# Redesigning an antibody against a molybdopterin synthase subunit

The target is the molybdopterin synthase sulfur carrier subunit from Gammaproteobacteria.

Target sequence: MALVCFNASLEKHAGCANLTVAAQNYRALLEELTQRLPQLTQEVLTPLALVIDGEIVQEPFLADFSADAELHFIEKIAAG

Starting antibody Fv, numbered sequentially along each chain: VH: QVQLQESGAGLVKPSETLSLTCGVAGGSISRNHWSWIRQPPGKGLEWIGEISRRGITNYNPSLKSRVTISVDTSKSQFSLKLSSVTAADTAVYYCARLEQLSDKNISFDYWGQGTLVTVSS VL: DIQMTQSPSILSASVGDRVTITCRASQSISSWLAWYQQKPGKAPTLVIYDATSLYSGVPSRFSGTESGTEFTLTISSLQPDDFATYYCQQIFGAAFTFGQGTKLEIK

Predicted complex (target, then binder):
Amino acid sequence: MALVCFNASLEKHAGCANLTVAAQNYRALLEELTQRLPQLTQEVLTPLALVIDGEIVQEPFLADFSADAELHFIEKIAAG
Amino acid sequence: QVQLQESGAGLVKPSETLSLTCGVAGGSISRNHWSWIRQPPGKGLEWIGEISRRGITNYNPSLKSRVTISVDTSKSQFSLKLSSVTAADTAVYYCARLEQLSDKNISFDYWGQGTLVTVSS
Amino acid sequence: DIQMTQSPSILSASVGDRVTITCRASQSISSWLAWYQQKPGKAPTLVIYDATSLYSGVPSRFSGTESGTEFTLTISSLQPDDFATYYCQQIFGAAFTFGQGTKLEIK
Repeated sequence: MALVCFNASLEKHAGCANLTVAAQNYRALLEELTQRLPQLTQEVLTPLALVIDGEIVQEPFLADFSADAELHFIEKIAAG
Repeated sequence: QVQLQESGAGLVKPSETLSLTCGVAGGSISRNHWSWIRQPPGKGLEWIGEISRRGITNYNPSLKSRVTISVDTSKSQFSLKLSSVTAADTAVYYCARLEQLSDKNISFDYWGQGTLVTVSS
Repeated sequence: DIQMTQSPSILSASVGDRVTITCRASQSISSWLAWYQQKPGKAPTLVIYDATSLYSGVPSRFSGTESGTEFTLTISSLQPDDFATYYCQQIFGAAFTFGQGTKLEIK
């Protein structure tokens, strides 16, 4: 299962430092996280970029990932 | 230009498996995301599921237990199997390409012509 | 599951009319909405993506708006080619859902 790691800000909403997920794409990831962690809402997550095994995806809507991926949410880099 | 064409048996018996194939021409099947969508006669559209270029699937929860979508890159095709069909599965079945049309949005920009599958004894 | 409710179900209009079709989402979906046109016996074709953006090759008489959970498709001066069924679709959830459709027919 993929591992989601939360930063300090997101940990307040999640109530945990990390969580394993069955999801293998971004839309399924948001649904699984919000169902299991009700205070972690789509409104909190959708403004963020997704890091997949160290690779930053600024617009992750079509992103998919392996079942053993390590996932992080970070602030998007402002267009320049 | 991408062209999509559905093929498969137009008549399926109840309790059997519906099997369709979508041929993809004019694009790279290994670079895009692909979906099956159906429309019962005289009714609206229902998304069945998708497959990514890496073979990762995501299915409509209402159909998930009966759906398998697969891709064959060597034939430039992707396929739908829907098991245990009933009369309620009678529909026109479309294949479609899911494309990122802007930095923030995705949509179905190319559709096949559709093929009617009737479930009847 | 995000439900999309379209209104009206049937809209009768004349060539040259301005028509508006409305779609309401059961929850916030941001701008993650598309509009499709479908003619009898044909596959749907994309009209609007990203709630307001006109797809390539679609006439400029088509436009989309967004306000909260309400989305509209407007045709500013209806042409004979525009009589069809129109569907909205949300792309926000893990499972995509469509509105039930609006049949635009000649008065």

Every structure and every effect on binding below is a computer prediction, not a measurement.

## Heavy-chain D103Y

Q: What does tyrosine do in place of this CDR-H3 aspartate?

A: Predicted binding is reduced. Heavy-chain Asp103 rests against target Glu59 in the starting design, which remains the parent. The candidate cannot be placed reliably, so its contacts offer no explanation.

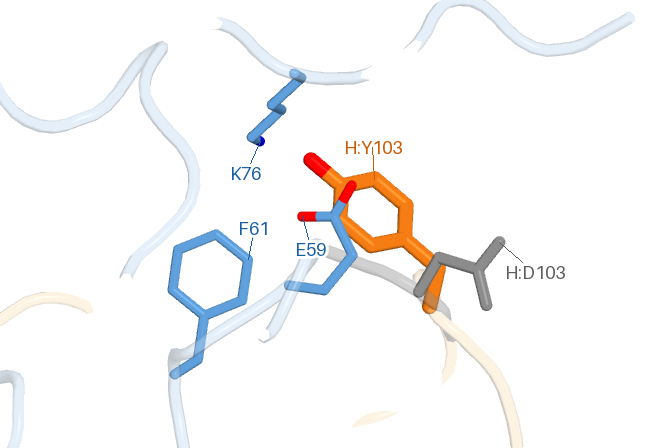
Heavy-chain D103Y overlaid on the parent's pose, with the old side chain gray, the new one orange, and target Glu59, Phe61 and Lys76 blue. Here and below, any dashes link polar atoms that lie close in one sampled model; only those that persist from model to model count as bonds in the text.

## Heavy-chain N105G

Q: What if CDR-H3's Asn105 becomes glycine?

A: The change is expected to reduce affinity. The asparagine only grazes target Phe61, yet the candidate's binding position is uncertain. Glycine may loosen the loop.

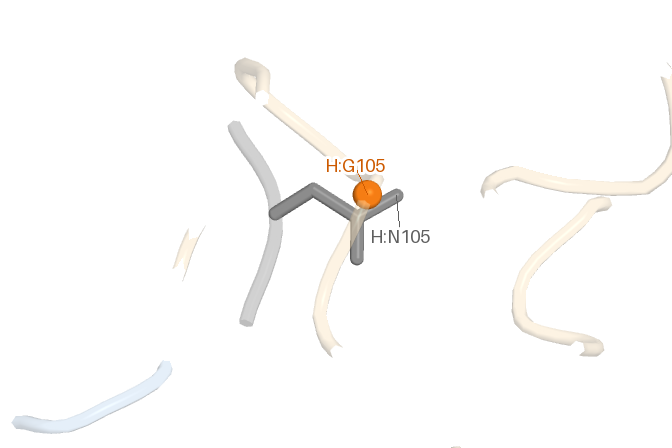
Heavy-chain N105G, with no target residue near enough to draw.

## Heavy-chain N105T

Q: How does threonine fare there?

A: The modelled interface deteriorates, again without a dependable pose. Since both replacements fall short, asparagine may matter more for loop shape than for its slight contact with target Phe61.

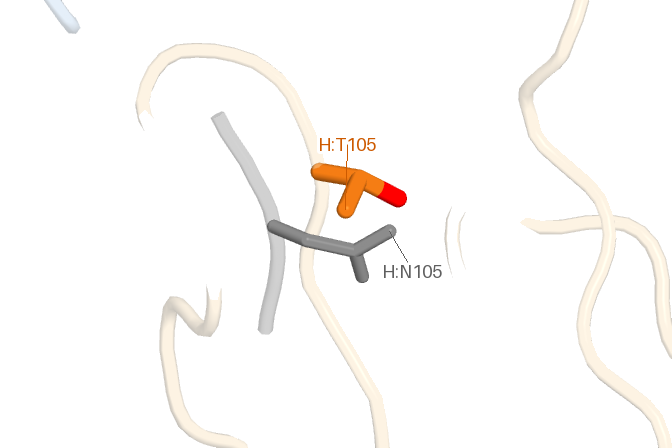
Heavy-chain N105T, with no target residue in drawing range.

## Heavy-chain R54I

Q: What follows when CDR-H2 trades arginine for isoleucine?

A: Predicted binding is sharply reduced. Heavy-chain Arg54 forms a salt bridge with target Asp64. Isoleucine offers that carboxylate neither charge nor a hydrogen bond, which may be why no convincing complex emerges.

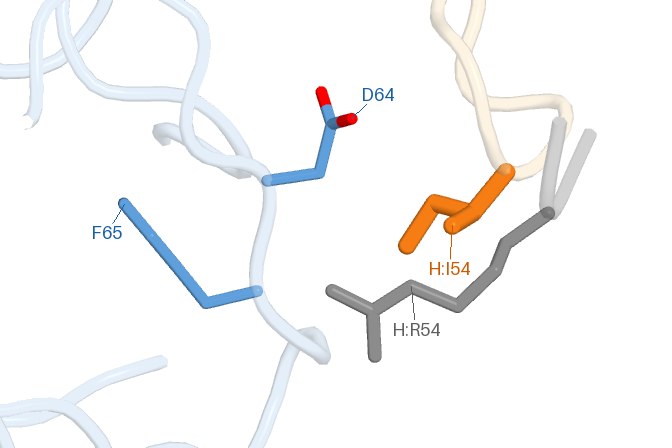
Heavy-chain R54I beside target Asp64 and Phe65.

## Light-chain F96W

Q: How does a larger aromatic ring fare in CDR-L3?

A: The modelled interface deteriorates badly. Light-chain Phe96 lies against target Arg27. Tryptophan may be too bulky there, though the candidate's placement is too uncertain to show it.

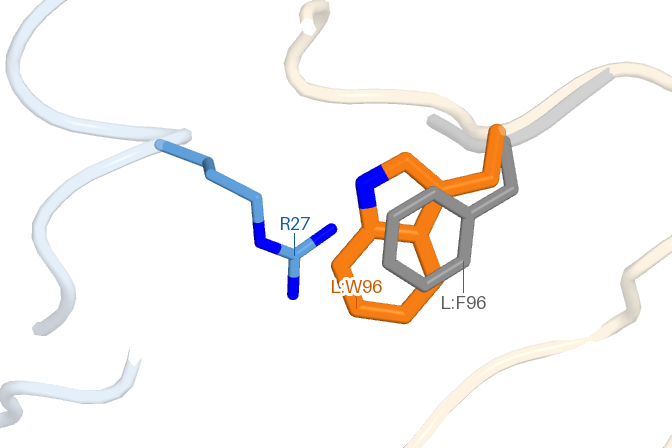
Light-chain F96W overlaid on the parent's pose, with target Arg27.

## Heavy-chain H33L

Q: What happens when leucine replaces histidine in CDR-H1?

A: Predicted binding is improved, and this candidate becomes the parent. Heavy-chain His33 touches target Leu62 and hydrogen-bonds to its backbone. Leucine gives up the bond but keeps the packing, plausibly as a better hydrophobic match.

Elsewhere, heavy-chain Glu50 gains a hydrogen bond to target Asn25, while heavy-chain Arg54 and Ile106 stop packing against target Asp64 and Leu62, respectively.

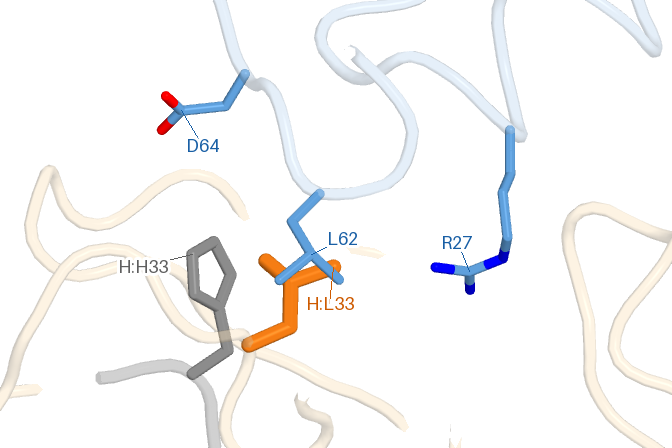
Heavy-chain H33L with target Arg27, Leu62 and Asp64.

## Heavy-chain L33Y

Q: And if that leucine becomes tyrosine?

A: Predicted binding is essentially unchanged, so leucine stays. Tyrosine keeps the contact with target Leu62 and reaches target Asn25, but heavy-chain Glu50 loses its hydrogen bond to that asparagine. The effects may cancel.

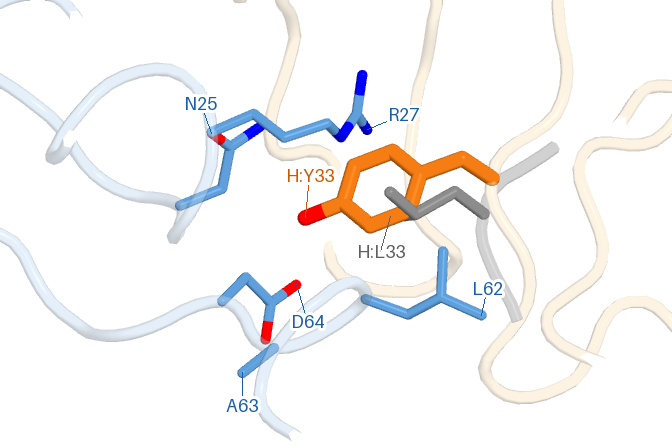
Heavy-chain L33Y among target Asn25, Arg27, Leu62, Ala63 and Asp64.

## Heavy-chain Q100F and I106F, light-chain G93Q

Q: What comes of two phenylalanines in CDR-H3 plus a glutamine in CDR-L3?

A: Together they are expected to reduce affinity greatly. In the parent, heavy-chain Gln100 meets target Leu62, heavy-chain Ile106 meets target Phe61, and light-chain Gly93 makes a backbone hydrogen bond with target Arg27. The candidate has no trustworthy pose, and this result cannot assign blame to one change.

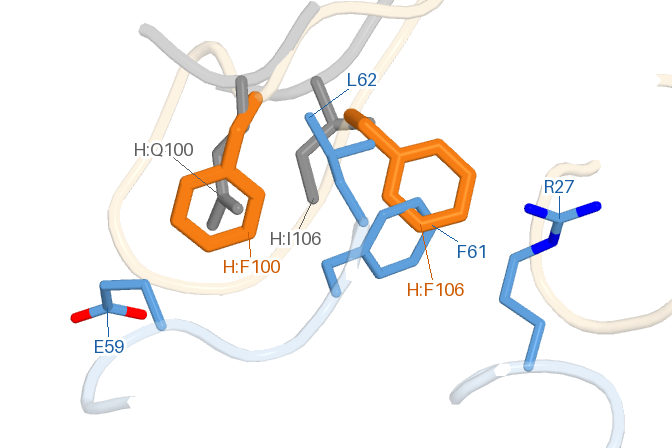
Heavy-chain Q100F and I106F overlaid on the parent's pose, with target Arg27, Glu59, Phe61 and Leu62.

## Heavy-chain I106F

Q: What does I106F do alone?

A: Predicted binding is steeply reduced, so this change suffices for a large loss. Isoleucine sits against target Phe61, where a rigid ring may not fit, and the candidate cannot be positioned with confidence.

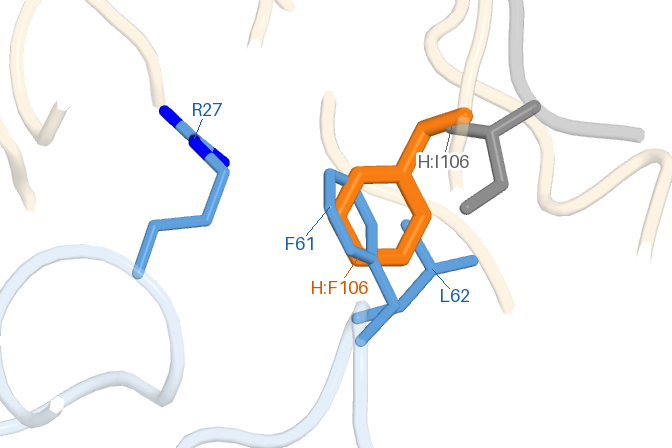
Heavy-chain I106F overlaid on the parent's pose, with target Arg27, Phe61 and Leu62.

## Heavy-chain I106M

Q: What about flexible methionine instead?

A: The modelled interface again deteriorates severely, leaving the pose unresolved. Both replacements are hydrophobic, which suggests that isoleucine's compact, branched shape is what suits target Phe61.

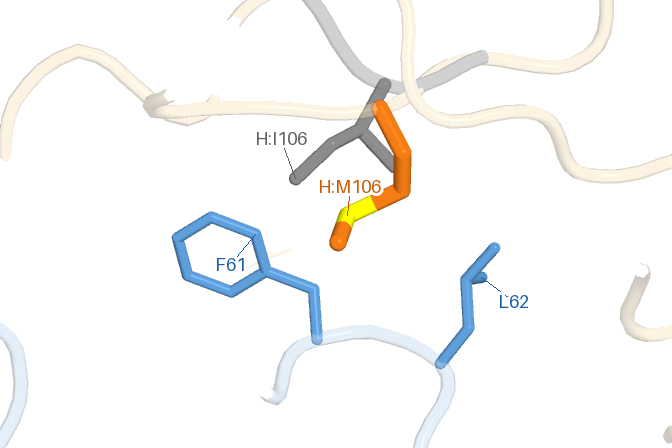
Heavy-chain I106M beside target Phe61 and Leu62.

## Heavy-chain Q100H

Q: How does histidine compare with glutamine in CDR-H3?

A: It is expected to reduce affinity markedly. Glutamine lies along target Leu62, a fit the stiffer ring may not reproduce. No reliable complex is available to check this.

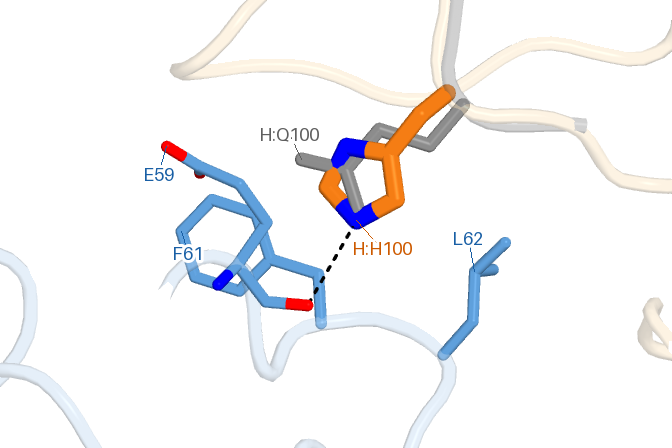
Heavy-chain Q100H with target Glu59, Phe61 and Leu62.

## Heavy-chain R54N and D103Y, light-chain G93A

Q: What happens when CDR-H2, CDR-H3 and CDR-L3 change together?

A: The modelled interface improves greatly, and all three changes pass into the new parent.

Heavy-chain Asn54 replaces arginine's salt bridge and backbone hydrogen bond to target Asp64 with packing and a hydrogen bond of its own. Unlike isoleucine, it remains a polar partner. Heavy-chain Asp103 sits near the like charge of target Glu59, whereas tyrosine removes that likely repulsion and both touches and hydrogen-bonds to target Thr46. Light-chain Ala93 loses glycine's backbone bond to target Arg27 and only brushes that residue and Glu31.

Meanwhile, heavy-chain Gln100 gains a hydrogen bond to the backbone of target Phe61, and light-chain Ala94 shifts its packing from target Glu31 to Arg27. No single change can take the credit. D103Y alone reduces predicted binding in the starting design, so its value seems to depend on context.

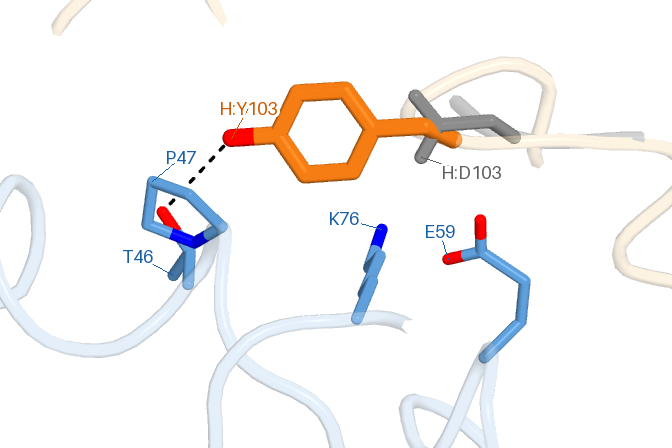
Heavy-chain D103Y with target Thr46, Pro47, Glu59 and Lys76.

## Heavy-chain I56Y, light-chain F92Q and A94E

Q: What does a tyrosine in CDR-H2 do alongside a more polar CDR-L3?

A: Predicted binding is heavily reduced, with no credible pose. In the parent, heavy-chain Ile56 contacts target Gln24 and Asp64, while light-chain Phe92 and Ala94 contact target Gln42 and Arg27, respectively. The new glutamate might repel target Glu31, but the three effects cannot be separated here.

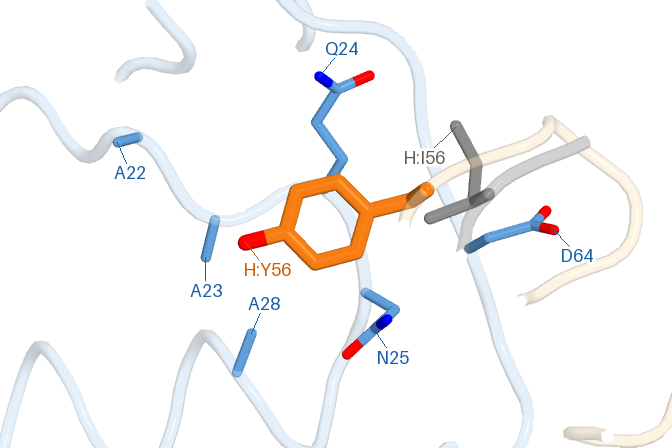
Heavy-chain I56Y among target Ala22, Ala23, Gln24, Asn25, Ala28 and Asp64.

## Heavy-chain I56Y

Q: How does that tyrosine fare by itself?

A: The modelled interface deteriorates sharply. The ring keeps target Gln24 and reaches Ala23 and Ala28, but leaves Asp64. Heavy-chain Ser52 and Asn54 lose their hydrogen bonds to target Asp64, as does heavy-chain Tyr103 to target Thr46. The added bulk seems to push the antibody out of register.

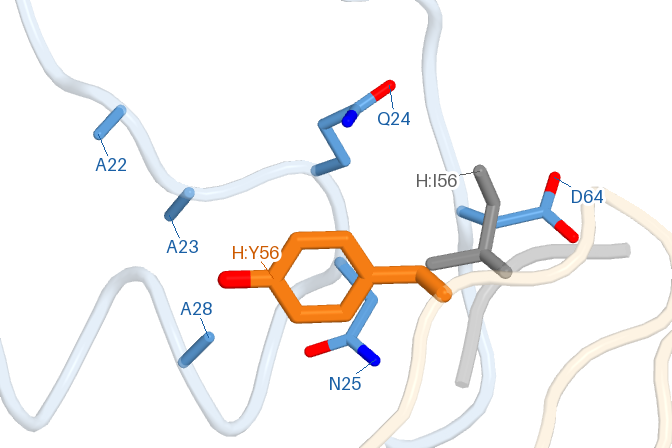
Heavy-chain I56Y with target Ala22, Ala23, Gln24, Asn25, Ala28 and Asp64.

## Heavy-chain Q100W

Q: What if CDR-H3's Gln100 becomes tryptophan?

A: A large reduction in affinity is expected, and the binding geometry becomes unclear. Glutamine now combines packing on target Leu62 with a hydrogen bond to the Phe61 backbone. As with histidine, a ring appears to be a poor substitute for the slender amide.

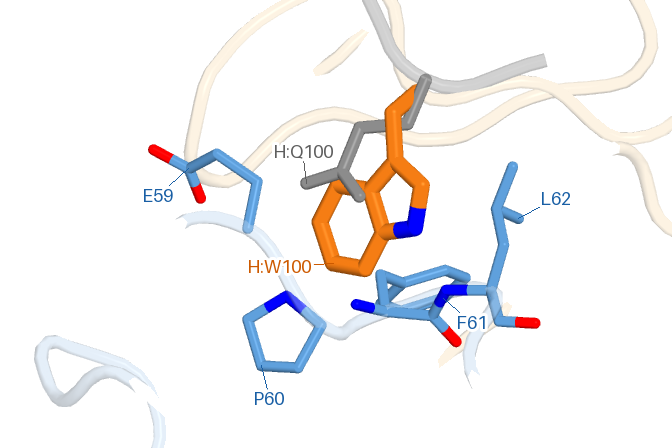
Heavy-chain Q100W overlaid on the parent's pose, with target Glu59, Pro60, Phe61 and Leu62.

## Light-chain A94L

Q: What does leucine do in place of this CDR-L3 alanine?

A: It is expected to enhance affinity, and the candidate becomes the parent. Leucine keeps alanine's backbone hydrogen bond and packing with target Arg27 and extends to Glu31, probably covering the nonpolar stems of these charged helix residues. Heavy-chain Glu50, Ile56 and Leu98 also gain packing against target Arg27, Asn25 and Phe61, respectively.

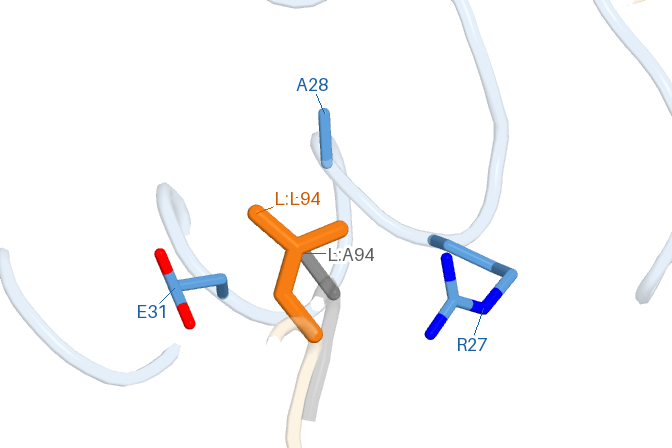
Light-chain A94L beside target Arg27, Ala28 and Glu31.

## Heavy-chain S52Y

Q: What follows when CDR-H2's Ser52 becomes tyrosine?

A: Predicted binding is greatly reduced. Serine hydrogen-bonds to target Asp64. Tyrosine holds its hydroxyl much farther out and may crowd the site, although the candidate yields no firm pose to confirm this.

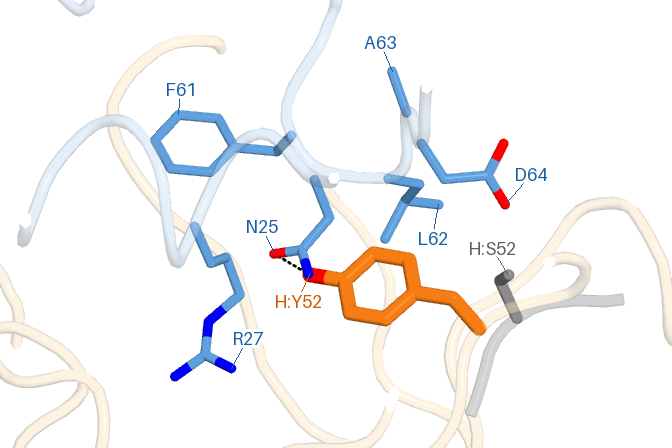
Heavy-chain S52Y among target Asn25, Arg27, Phe61, Leu62, Ala63 and Asp64.

## The resulting design

The best design carries heavy-chain H33L, R54N and D103Y with light-chain G93A and A94L. Its predicted binding is greatly improved over the start, and its interface is modelled with confidence.

Final sequence: VH: QVQLQESGAGLVKPSETLSLTCGVAGGSISRNLWSWIRQPPGKGLEWIGEISRNGITNYNPSLKSRVTISVDTSKSQFSLKLSSVTAADTAVYYCARLEQLSYKNISFDYWGQGTLVTVSS VL: DIQMTQSPSILSASVGDRVTITCRASQSISSWLAWYQQKPGKAPTLVIYDATSLYSGVPSRFSGTESGTEFTLTISSLQPDDFATYYCQQIFALAFTFGQGTKLEIK

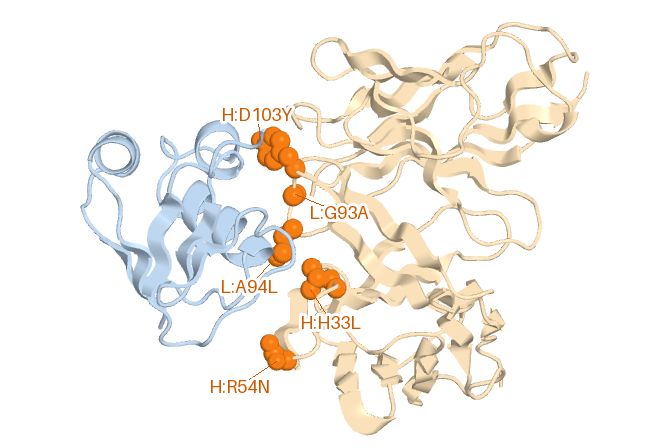
The final complex, with the target pale blue, the antibody pale orange and the changed side chains as orange spheres.

## What this target wants

At target Phe61 and Leu62, the predictions favor closely fitted hydrophobic packing from heavy-chain Leu33, Leu98 and Ile106 and light-chain Trp32 and Phe96. Heavy-chain Gln100 adds a hydrogen bond to the target backbone.

At target Asp64, they favor small hydrogen-bonding partners, heavy-chain Ser52 and Asn54, flanked by compact Ile56. Target Arg27 takes a salt bridge from heavy-chain Glu50 and packing from light-chain Leu94 and Phe96. Heavy-chain Tyr103 reaches target Thr46, but is favored only in combination with other changes.

The predictions argue against bulkier rings at heavy-chain positions 52, 56, 100 and 106 or light-chain position 96. In the heavy chain, they also disfavor isoleucine at 54, glycine or threonine at 105, and methionine at 106. Extra bulk is tolerated at heavy-chain position 33 and, as leucine, rewarded at light-chain position 94.